Designing a minibinder against an antibiotic biosynthesis monooxygenase

The target is an antibiotic biosynthesis monooxygenase from a Thermoleophilaceae bacterium. The site is made mostly of loops, with neighbouring helix and strand residues.

Target sequence: MSAAGGASADGLAILVPWVANPFRGDKFESAWLPAAEAALDFGATGWAFFRSKEGLLDFSQWAFFEAKLDFERYWYSDEISAAREQASGLYQVPVLPIYYVIAGMGSLSPAQPSAG

Starting minibinder, 93 residues: SEEAAARAALDRLKERSQEQLGDMLKKFEIELDFELVRRDGAYRALVEIKPKQDKSDDDDYVEFVFRDGRFHVDEASARDPEEKVKVFGEVLN

Here is the predicted structure of the unmutated complex.
């Protein structure tokens, strides 16, 4: 092992499941997309915002961070707290983040250029 | 008459909407207002969707065109058309 915490050095993935209110799916999608992307401003290493094709009100927000504290800084920041207030009435509560240790990730090559 | 058939179909649309959507409409405090109009040579049902929890969008609508004895969703007129086609498709059948 190269470091004492090496076995726990895997990245953290946070799932925030959203359910839009009826007839508010497109509006919620547009309203929340910038807030989902803003995780990058708080140190996220990646993000995604998915809308279910089968449940058109169901969304999955993914944020990838090295540490839980950084996600919490994002989630409870004045910016994101205000964004949730502005989107009030578009989504159903409660909204409860779920934390994952990343067991694996991947994409098809060669569309994924490396740092060079 | 065609008007009488369209009016009867509107009454069925109201009844079916309550049957299929009533619990959701009550839970989310959504009102549906129905109006029959004649436009472009056809009867149309204009359904206003009024969610009280979000008052910023009082002008949301879905339109139906009366054709062949029944109403069909007019997808071109709808905001959030995929959702409305899905939701009101269940109402129509």
């Amino acid at each position: 092992m190269s470091a004492a915490g090496g076995a726990s050095a895997d990245g953290l993935a946070i799932l925030v499941p959203w359910v839009a209110n009826p007839f508010r799916g497109d509006k919620f999608e547009s309203a929340w997309l910038p807030a989902a992307e803003a995780a990058l401003d708080f140190g996220a290493t990646g993000w995604a915002f998915f809308r279910s094709k089968e449940g058109l009100l169901d969304f999955s927000q993914w944020a990838f961070f090295e540490a839980k504290l950084d996600f919490e800084r994002y989630w409870y920041s004045d910016e994101i707290s205000a964004a949730r207030e502005q989107a009030s009435g578009l989504y159903q509560v409660p909204v409860l983040p779920i934390y994952y240790v990343i067991a694996g990730m991947g994409s098809l090559s060669p569309a994924q250029p490396s740092a060079g | 008459s065609e008007e009488a058939a369209a009016r009867a179909a509107l009454d069925r649309l109201k009844e079916r909407s309550q049957e299929q959507l009533g619990d959701m409409l009550k839970k989310f405090e959504i009102e549906l207002d129905f109006e029959l109009v004649r436009r472009d040579g056809a009867y149309r049902a204009l359904v206003e969707i009024k969610p009280k929890q979000d008052k910023s969008d009082d002008d949301d609508y879905v339109e139906f065109v009366f054709r062949d004895g029944r109403f069909h969703v007019d997808e071109a007129s709808a905001r959030d058309p995929e959702e409305k086609v899905k939701v009101f498709g269940e109402v129509l059948n």

On the target, the site includes the stretch from Asn21 to Lys27, along with Arg51, Leu56, Leu57 and several residues between Glu85 and Gln92. All structures and binding outcomes here are computed, not measured. Each variant is made from the current lead, the best design so far, and compared with it.

Binder Met24 and Phe28 lie in the first helix, the former against target Pro22 and Phe23, the latter against target Asn21, Pro22 and Gln92. Would M24F with F28I be worth keeping?

Result: No, predicted binding declines sharply. No reliable bound arrangement emerges. Both positions stay hydrophobic, so shape probably matters, though neither substitution can be blamed individually.

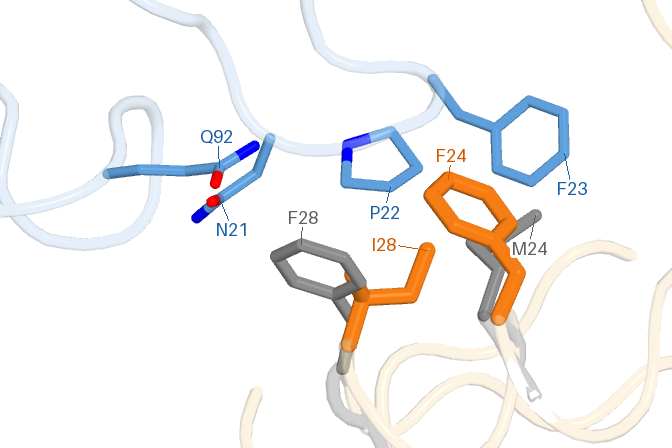
M24F and F28I overlaid on the earlier pose, with old side chains gray, new ones orange, and target Asn21, Pro22, Phe23 and Gln92 blue. The close-ups each come from a single predicted structure, whose polar contacts are dashed; only those that persist from model to model count as bonds in the text.

Binder Phe28 rests on target Asn21, Pro22 and Gln92, while Asp60, in the binder's third strand, forms a salt bridge with target Arg24. Does F28M with D60L hurt or help?

Result: It hurts predicted binding badly, leaving the binder's placement uncertain. Losing the ring, the charge pair or both could be responsible.

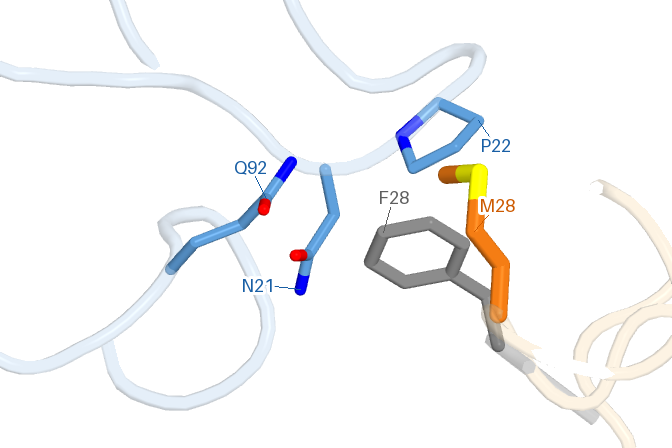
F28M overlaid on the earlier pose, beside target Asn21, Pro22 and Gln92.

In the binder's loops, Gln53 grazes target Asn21 and Gly89, and Arg79 has no lasting target contact. Would Q53L with R79K leave binding unaffected?

Result: No, binding is predicted to rise, and both substitutions enter the current lead. Leu53 brushes target Asn21, Ser88 and Gly89, while Lys79 stays unengaged. Binder Asp54 gains packing against target Leu90, and binder Asp80 loses a hydrogen bond to the backbone of target Asp26. Leucine may seat its loop better, but the two effects are not separated.

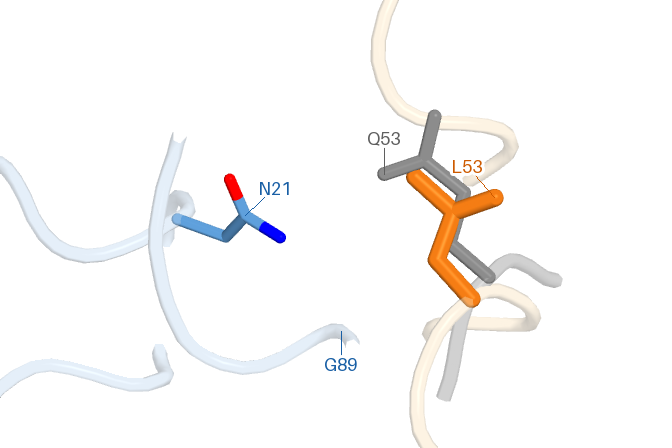
Q53L beside target Asn21 and Gly89.

F28M alone replaces the binder ring lying against target Asn21, Pro22 and Gln92. Is it worth adopting?

Result: No, modelled binding falls steeply, with no dependable pose. This substitution is damaging even without D60L, probably because a flexible methionine cannot reproduce the broad, flat face of phenylalanine.

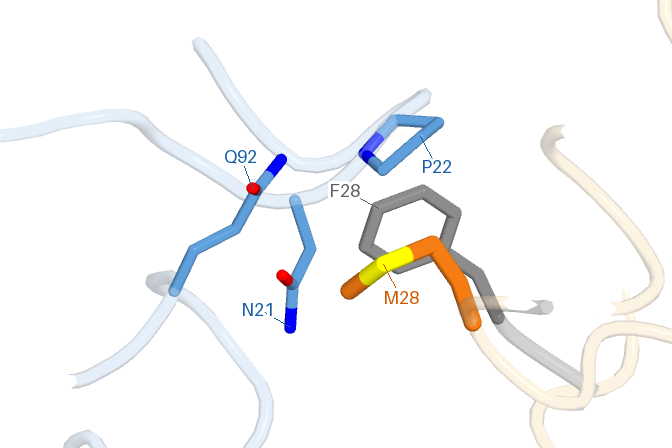
F28M beside target Asn21, Pro22 and Gln92.

Binder Leu53 lightly touches target Asn21, Ser88 and Gly89. Does L53S help or hurt?

Result: It hurts predicted binding. The small, polar serine only grazes target Gly89, and binder Asp54 comes away from target Gly89 and Leu90. A salt bridge between binder Asp60 and target Arg24 forms but apparently cannot make up for the looser loop packing.

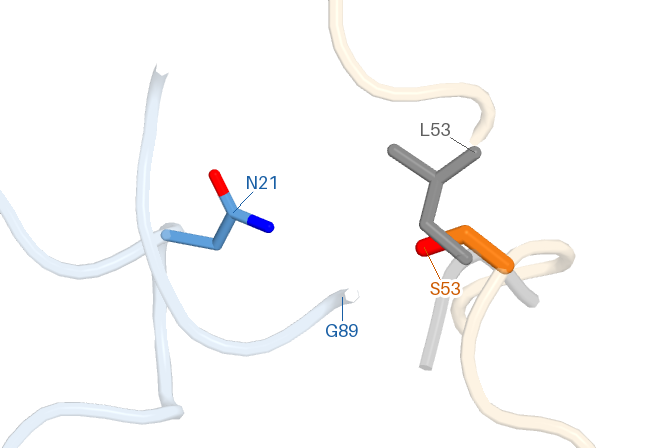
L53S beside target Asn21 and Gly89.

Binder Leu53 skims target Asn21, Ser88 and Gly89. In the same loop, Asp58 makes a backbone hydrogen bond to target Arg24 and a salt bridge with target Lys27. Is binding unchanged by L53K with D58E?

Result: No, it is expected to drop. Neither new residue holds a target contact, and binder Asp54 leaves target Gly89 and Leu90. Either substitution might unsettle the loop.

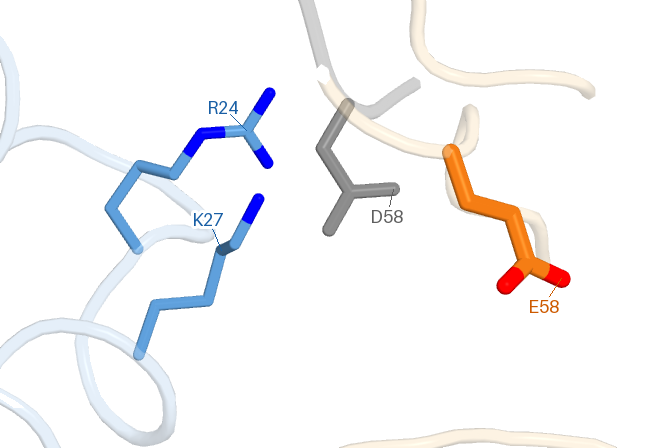
D58E beside target Arg24 and Lys27.

Ile49, in the binder's second strand, and Phe88, in its second helix, both press against target Phe23. Should I49V with F88L be kept?

Result: No, computed binding declines greatly, and the complex cannot be modelled with confidence. Shrinking both side chains plausibly leaves the pocket around the target's ring underfilled.

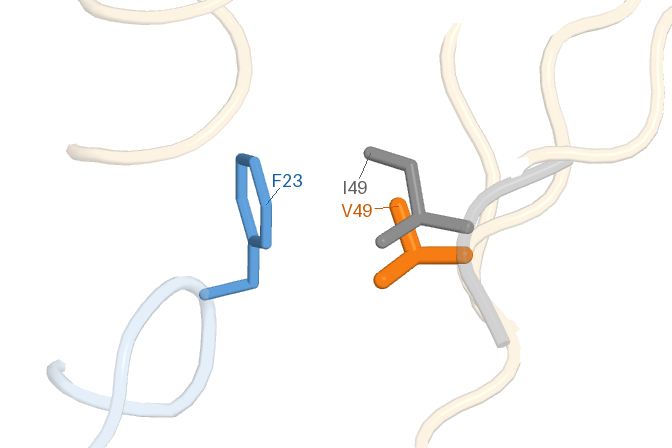
I49V beside target Phe23.

F28Y adds a hydroxyl to the binder ring that meets target Asn21, Pro22 and Gln92. Is that a help or a hindrance?

Result: A hindrance to predicted binding. Tyr28 keeps all three contacts and adds a hydrogen bond to target Gln92, so the contacts do not explain the loss. Taking the hydroxyl out of water may cost more than the bond returns.

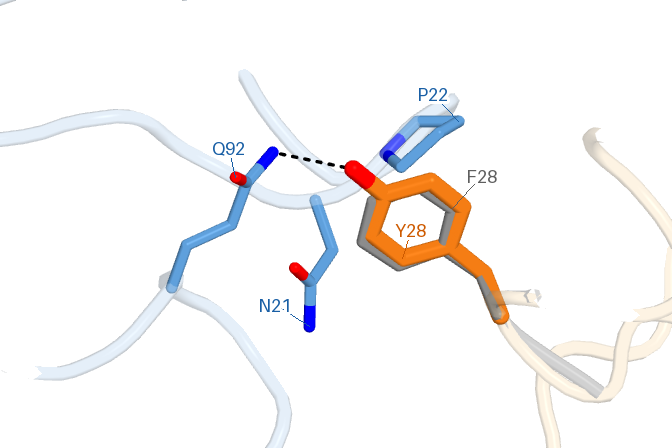
F28Y beside target Asn21, Pro22 and Gln92.

Binder loop residue Lys55 pairs with the opposite charge of target Glu85, and binder Phe88 lies against target Phe23. Would K55R with F88H leave binding as it is?

Result: No, predicted binding drops sharply, and no trustworthy pose remains. Arginine preserves the charge, so a polar histidine in the hydrophobic pocket is the likelier cause, although it is not tested alone.

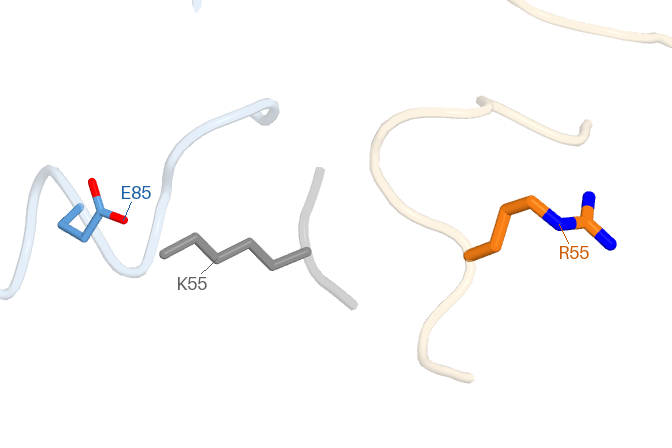
K55R overlaid on the earlier pose, beside target Glu85.

Ile30, in the binder's first strand, contacts target Pro22 and Phe23, while Lys84, in its second helix, just reaches that same Phe23. Would I30Y with K84L be worth adopting?

Result: No, modelled binding declines. Tyr30 keeps both contacts and hydrogen bonds to the backbone of target Pro22, and Leu84 settles against target Phe23. Binder Asp60 and Pro81 also gain contacts. However, binder Asp54 leaves target Gly89 and Leu90, and binder Lys86 loses its hydrogen bond to the backbone of target Glu54. Local gains may come at the expense of the wider fit.

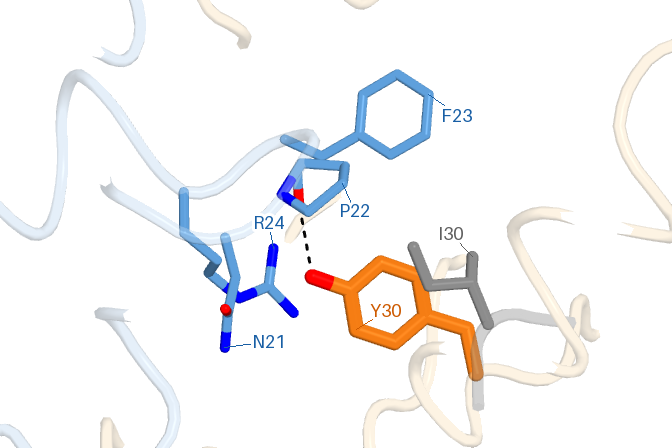
I30Y beside target Asn21, Pro22, Phe23 and Arg24.

L53G removes the binder side chain that brushes target Asn21, Ser88 and Gly89. Does binding suffer or benefit?

Result: It is predicted to suffer. Gly53 makes no lasting contact and, as with serine, binder Asp54 loses its packing on target Gly89 and Leu90 while binder Asp60 pairs with target Arg24. This suggests that leucine helps position its neighbour.

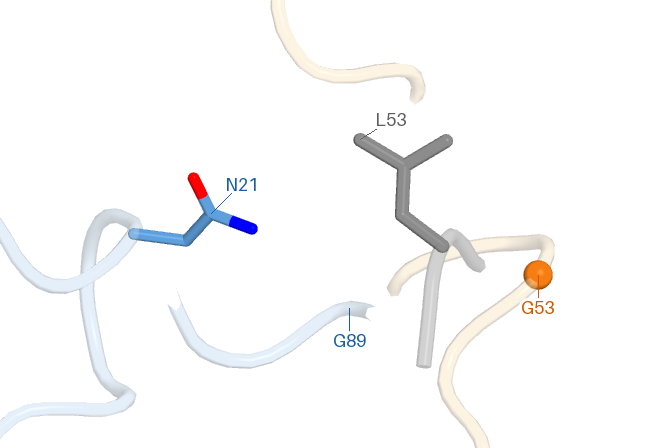
L53G beside target Asn21 and Gly89.

Pro51, in the binder's second strand, sits against target Arg24, and binder Phe88 against target Phe23. Is it true that P51L with F88Q makes no difference?

Result: No, computed binding falls a long way. Leu51 still meets target Arg24, but Gln88 loses target Phe23, and several other contacts rearrange. Losing the aromatic pocket wall is a likely cause, though removing proline could contribute.

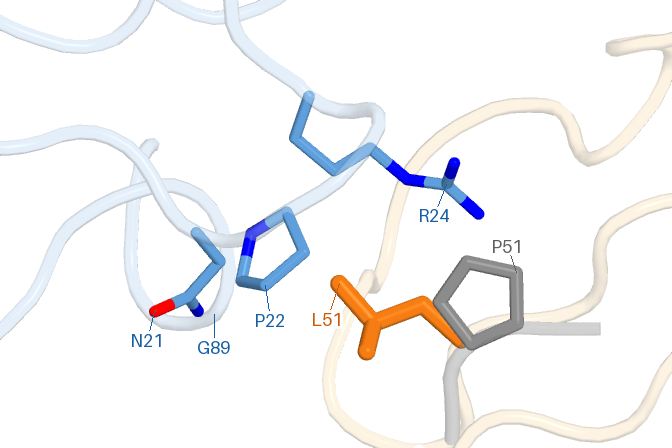
P51L beside target Asn21, Pro22, Arg24 and Gly89.

Binder loop residue Asp57 has no persistent contact with the target. Is D57N worth keeping?

Result: Yes, predicted binding improves, and this variant becomes the current lead. Asn57 is also unengaged, but binder Asp54 gains packing on target Arg24 and a salt bridge with target Lys27, while leaving target Gly89. Removing one charge from an aspartate-rich loop may ease internal repulsion and let it settle.

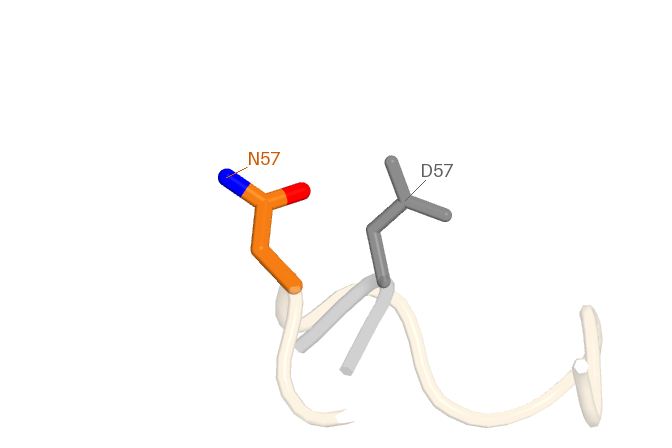
D57N, with no target residue near enough to draw.

Binder Leu53 grazes target Asn21, Ser88 and Gly89. Binder Asp54 rests on target Arg24 and Leu90 and forms salt bridges with target Arg24 and Lys27. Does L53G with D54P hurt or help?

Result: It hurts predicted binding severely. Neither new residue engages the target, and hydrogen bonds from binder Ser56 to target Lys27 and from binder Asp58 to target Arg24 disappear. Proline removes the charge and restricts the backbone, which probably compounds the harm from glycine.

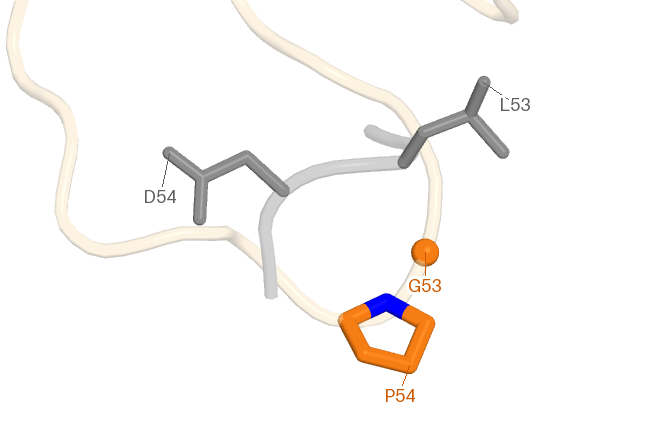
L53G and D54P, with the old binder overlaid on the new pose and no target residue near enough to draw.

Neither Val73, in the binder's fourth strand, nor Ser77, in a binder loop, steadily contacts the target. Would V73I with S77P leave binding unaffected?

Result: No, binding is expected to rise, and both join the current lead. The new residues stay off the interface, but binder Lys55 pairs with target Glu85, and binder Asp80 meets target Gly25 and hydrogen bonds to the backbone of target Asp26. A stiffer loop or fuller internal packing could explain this.

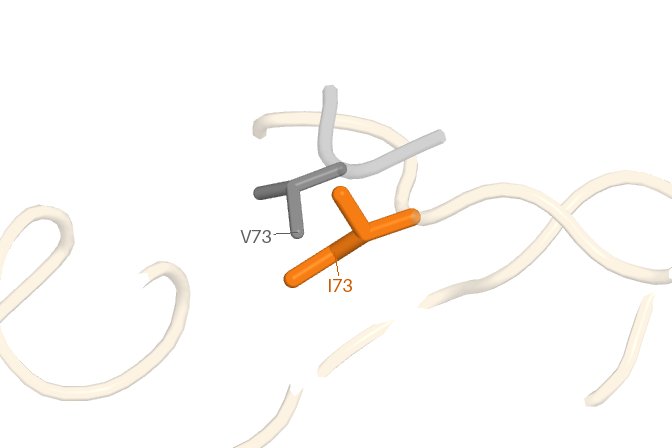
V73I, with no target residue near enough to draw.

L53I swaps the binder leucine skimming target Asn21, Ser88 and Gly89 for its isomer. Should it be adopted?

Result: No, predicted binding declines steeply. Ile53 brushes only target Gly89, and binder Lys55 loses its salt bridge with target Glu85. Branching next to the backbone may distort the loop, though these modest contact changes hardly explain so large a loss.

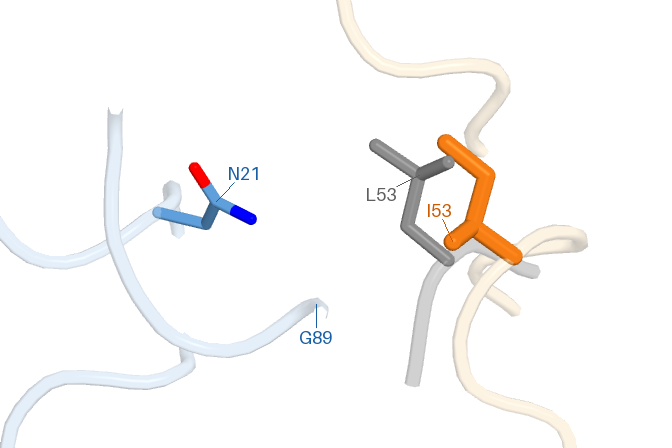
L53I beside target Asn21 and Gly89.

Binder Ile30 lies against target Pro22 and Phe23, and binder Ile49 against the latter. Does I30A with I49L help or hurt?

Result: It greatly hurts modelled binding, and no convincing complex emerges. Alanine probably leaves a cavity, while leucine may reshape the pocket wall.

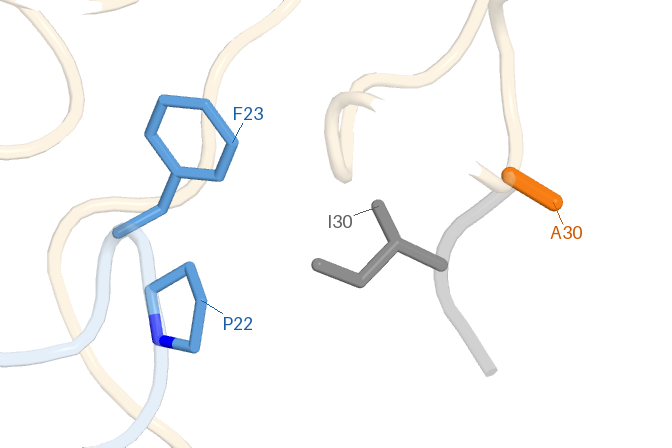
I30A overlaid on the earlier pose, beside target Pro22 and Phe23.

Binder Asp58 pairs with target Lys27. Binder Asp80 nestles against target Gly25 and Asp26, hydrogen bonds with the latter despite their like charges, and forms a salt bridge with target Arg51. Is binding indifferent to D58E with D80E?

Result: No, it is predicted to drop. Glu58 keeps its salt bridge, but Glu80 merely grazes target Lys53, and binder Glu82 leaves target Leu56. The longer side chain at position 80 seems a poor fit, although its effect is not isolated.

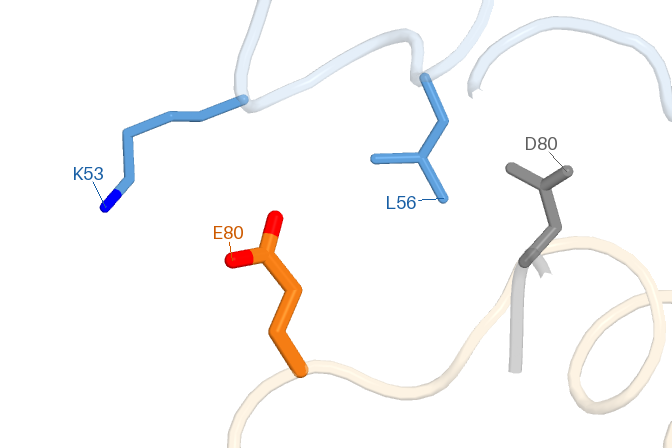
D80E beside target Lys53 and Leu56, with the old binder overlaid on the new pose.

Glu82, in the binder's second helix, leans on target Leu56. Would E82L be worth keeping?

Result: No, computed binding declines. Leu82 makes only glancing contact with target Leu56. Pairing two leucines is chemically reasonable, but glutamate may have the better reach here.

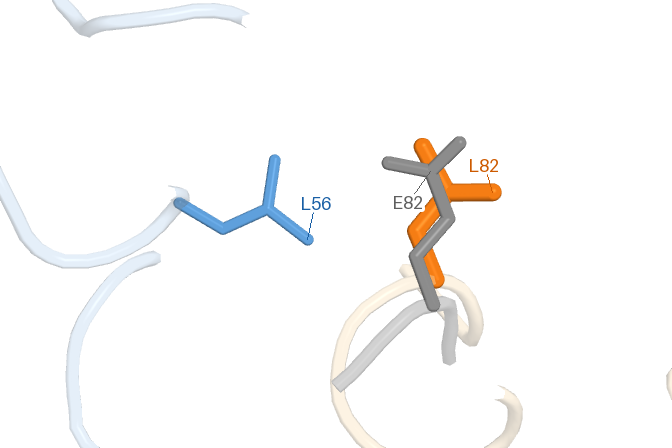
E82L beside target Leu56.

The best design overall carries Q53L, D57N, V73I, S77P and R79K. Its predicted binding is far better than that of the starting design, and its interface is modelled with confidence.

Final sequence: SEEAAARAALDRLKERSQEQLGDMLKKFEIELDFELVRRDGAYRALVEIKPKLDKSNDDDYVEFVFRDGRFHIDEAPAKDPEEKVKVFGEVLN

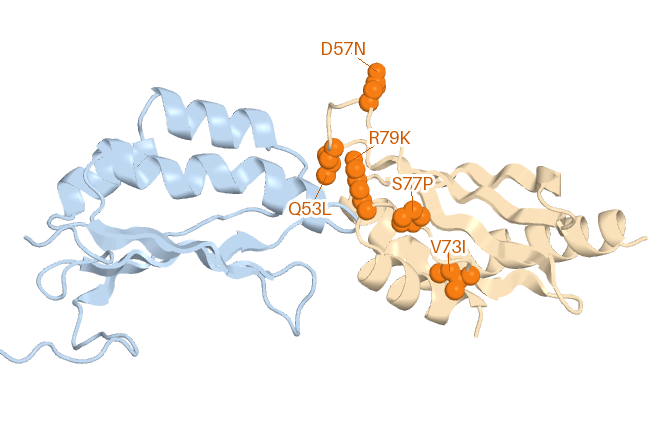
The final complex, with the target pale blue, the binder pale orange and side chains that differ from the start as orange spheres.

The predictions favor a closely fitted hydrophobic pocket around target Pro22 and Phe23, built from binder Met24, Phe28, Ile30, Ile49, Val87 and Phe88. Phenylalanine at position 28 outperforms both methionine and tyrosine. Every variant replacing Phe88 fares much worse, though each carries a second substitution.

Around the pocket, they favor complementary charges: binder Asp54, Asp58 and Asp60 facing target Arg24 and Lys27, binder Lys55 facing target Glu85, and a short binder Asp80 reaching target Arg51 and the backbone of target Asp26. In the binder, glutamate is preferred to leucine at position 82, and leucine is the best residue tried at 53. Binder Asn57 and the Ile73 and Pro77 pair appear to help indirectly. The predictions argue against shrinking the pocket residues, making them polar, or assuming that a similar side chain will fit the contact loops equally well.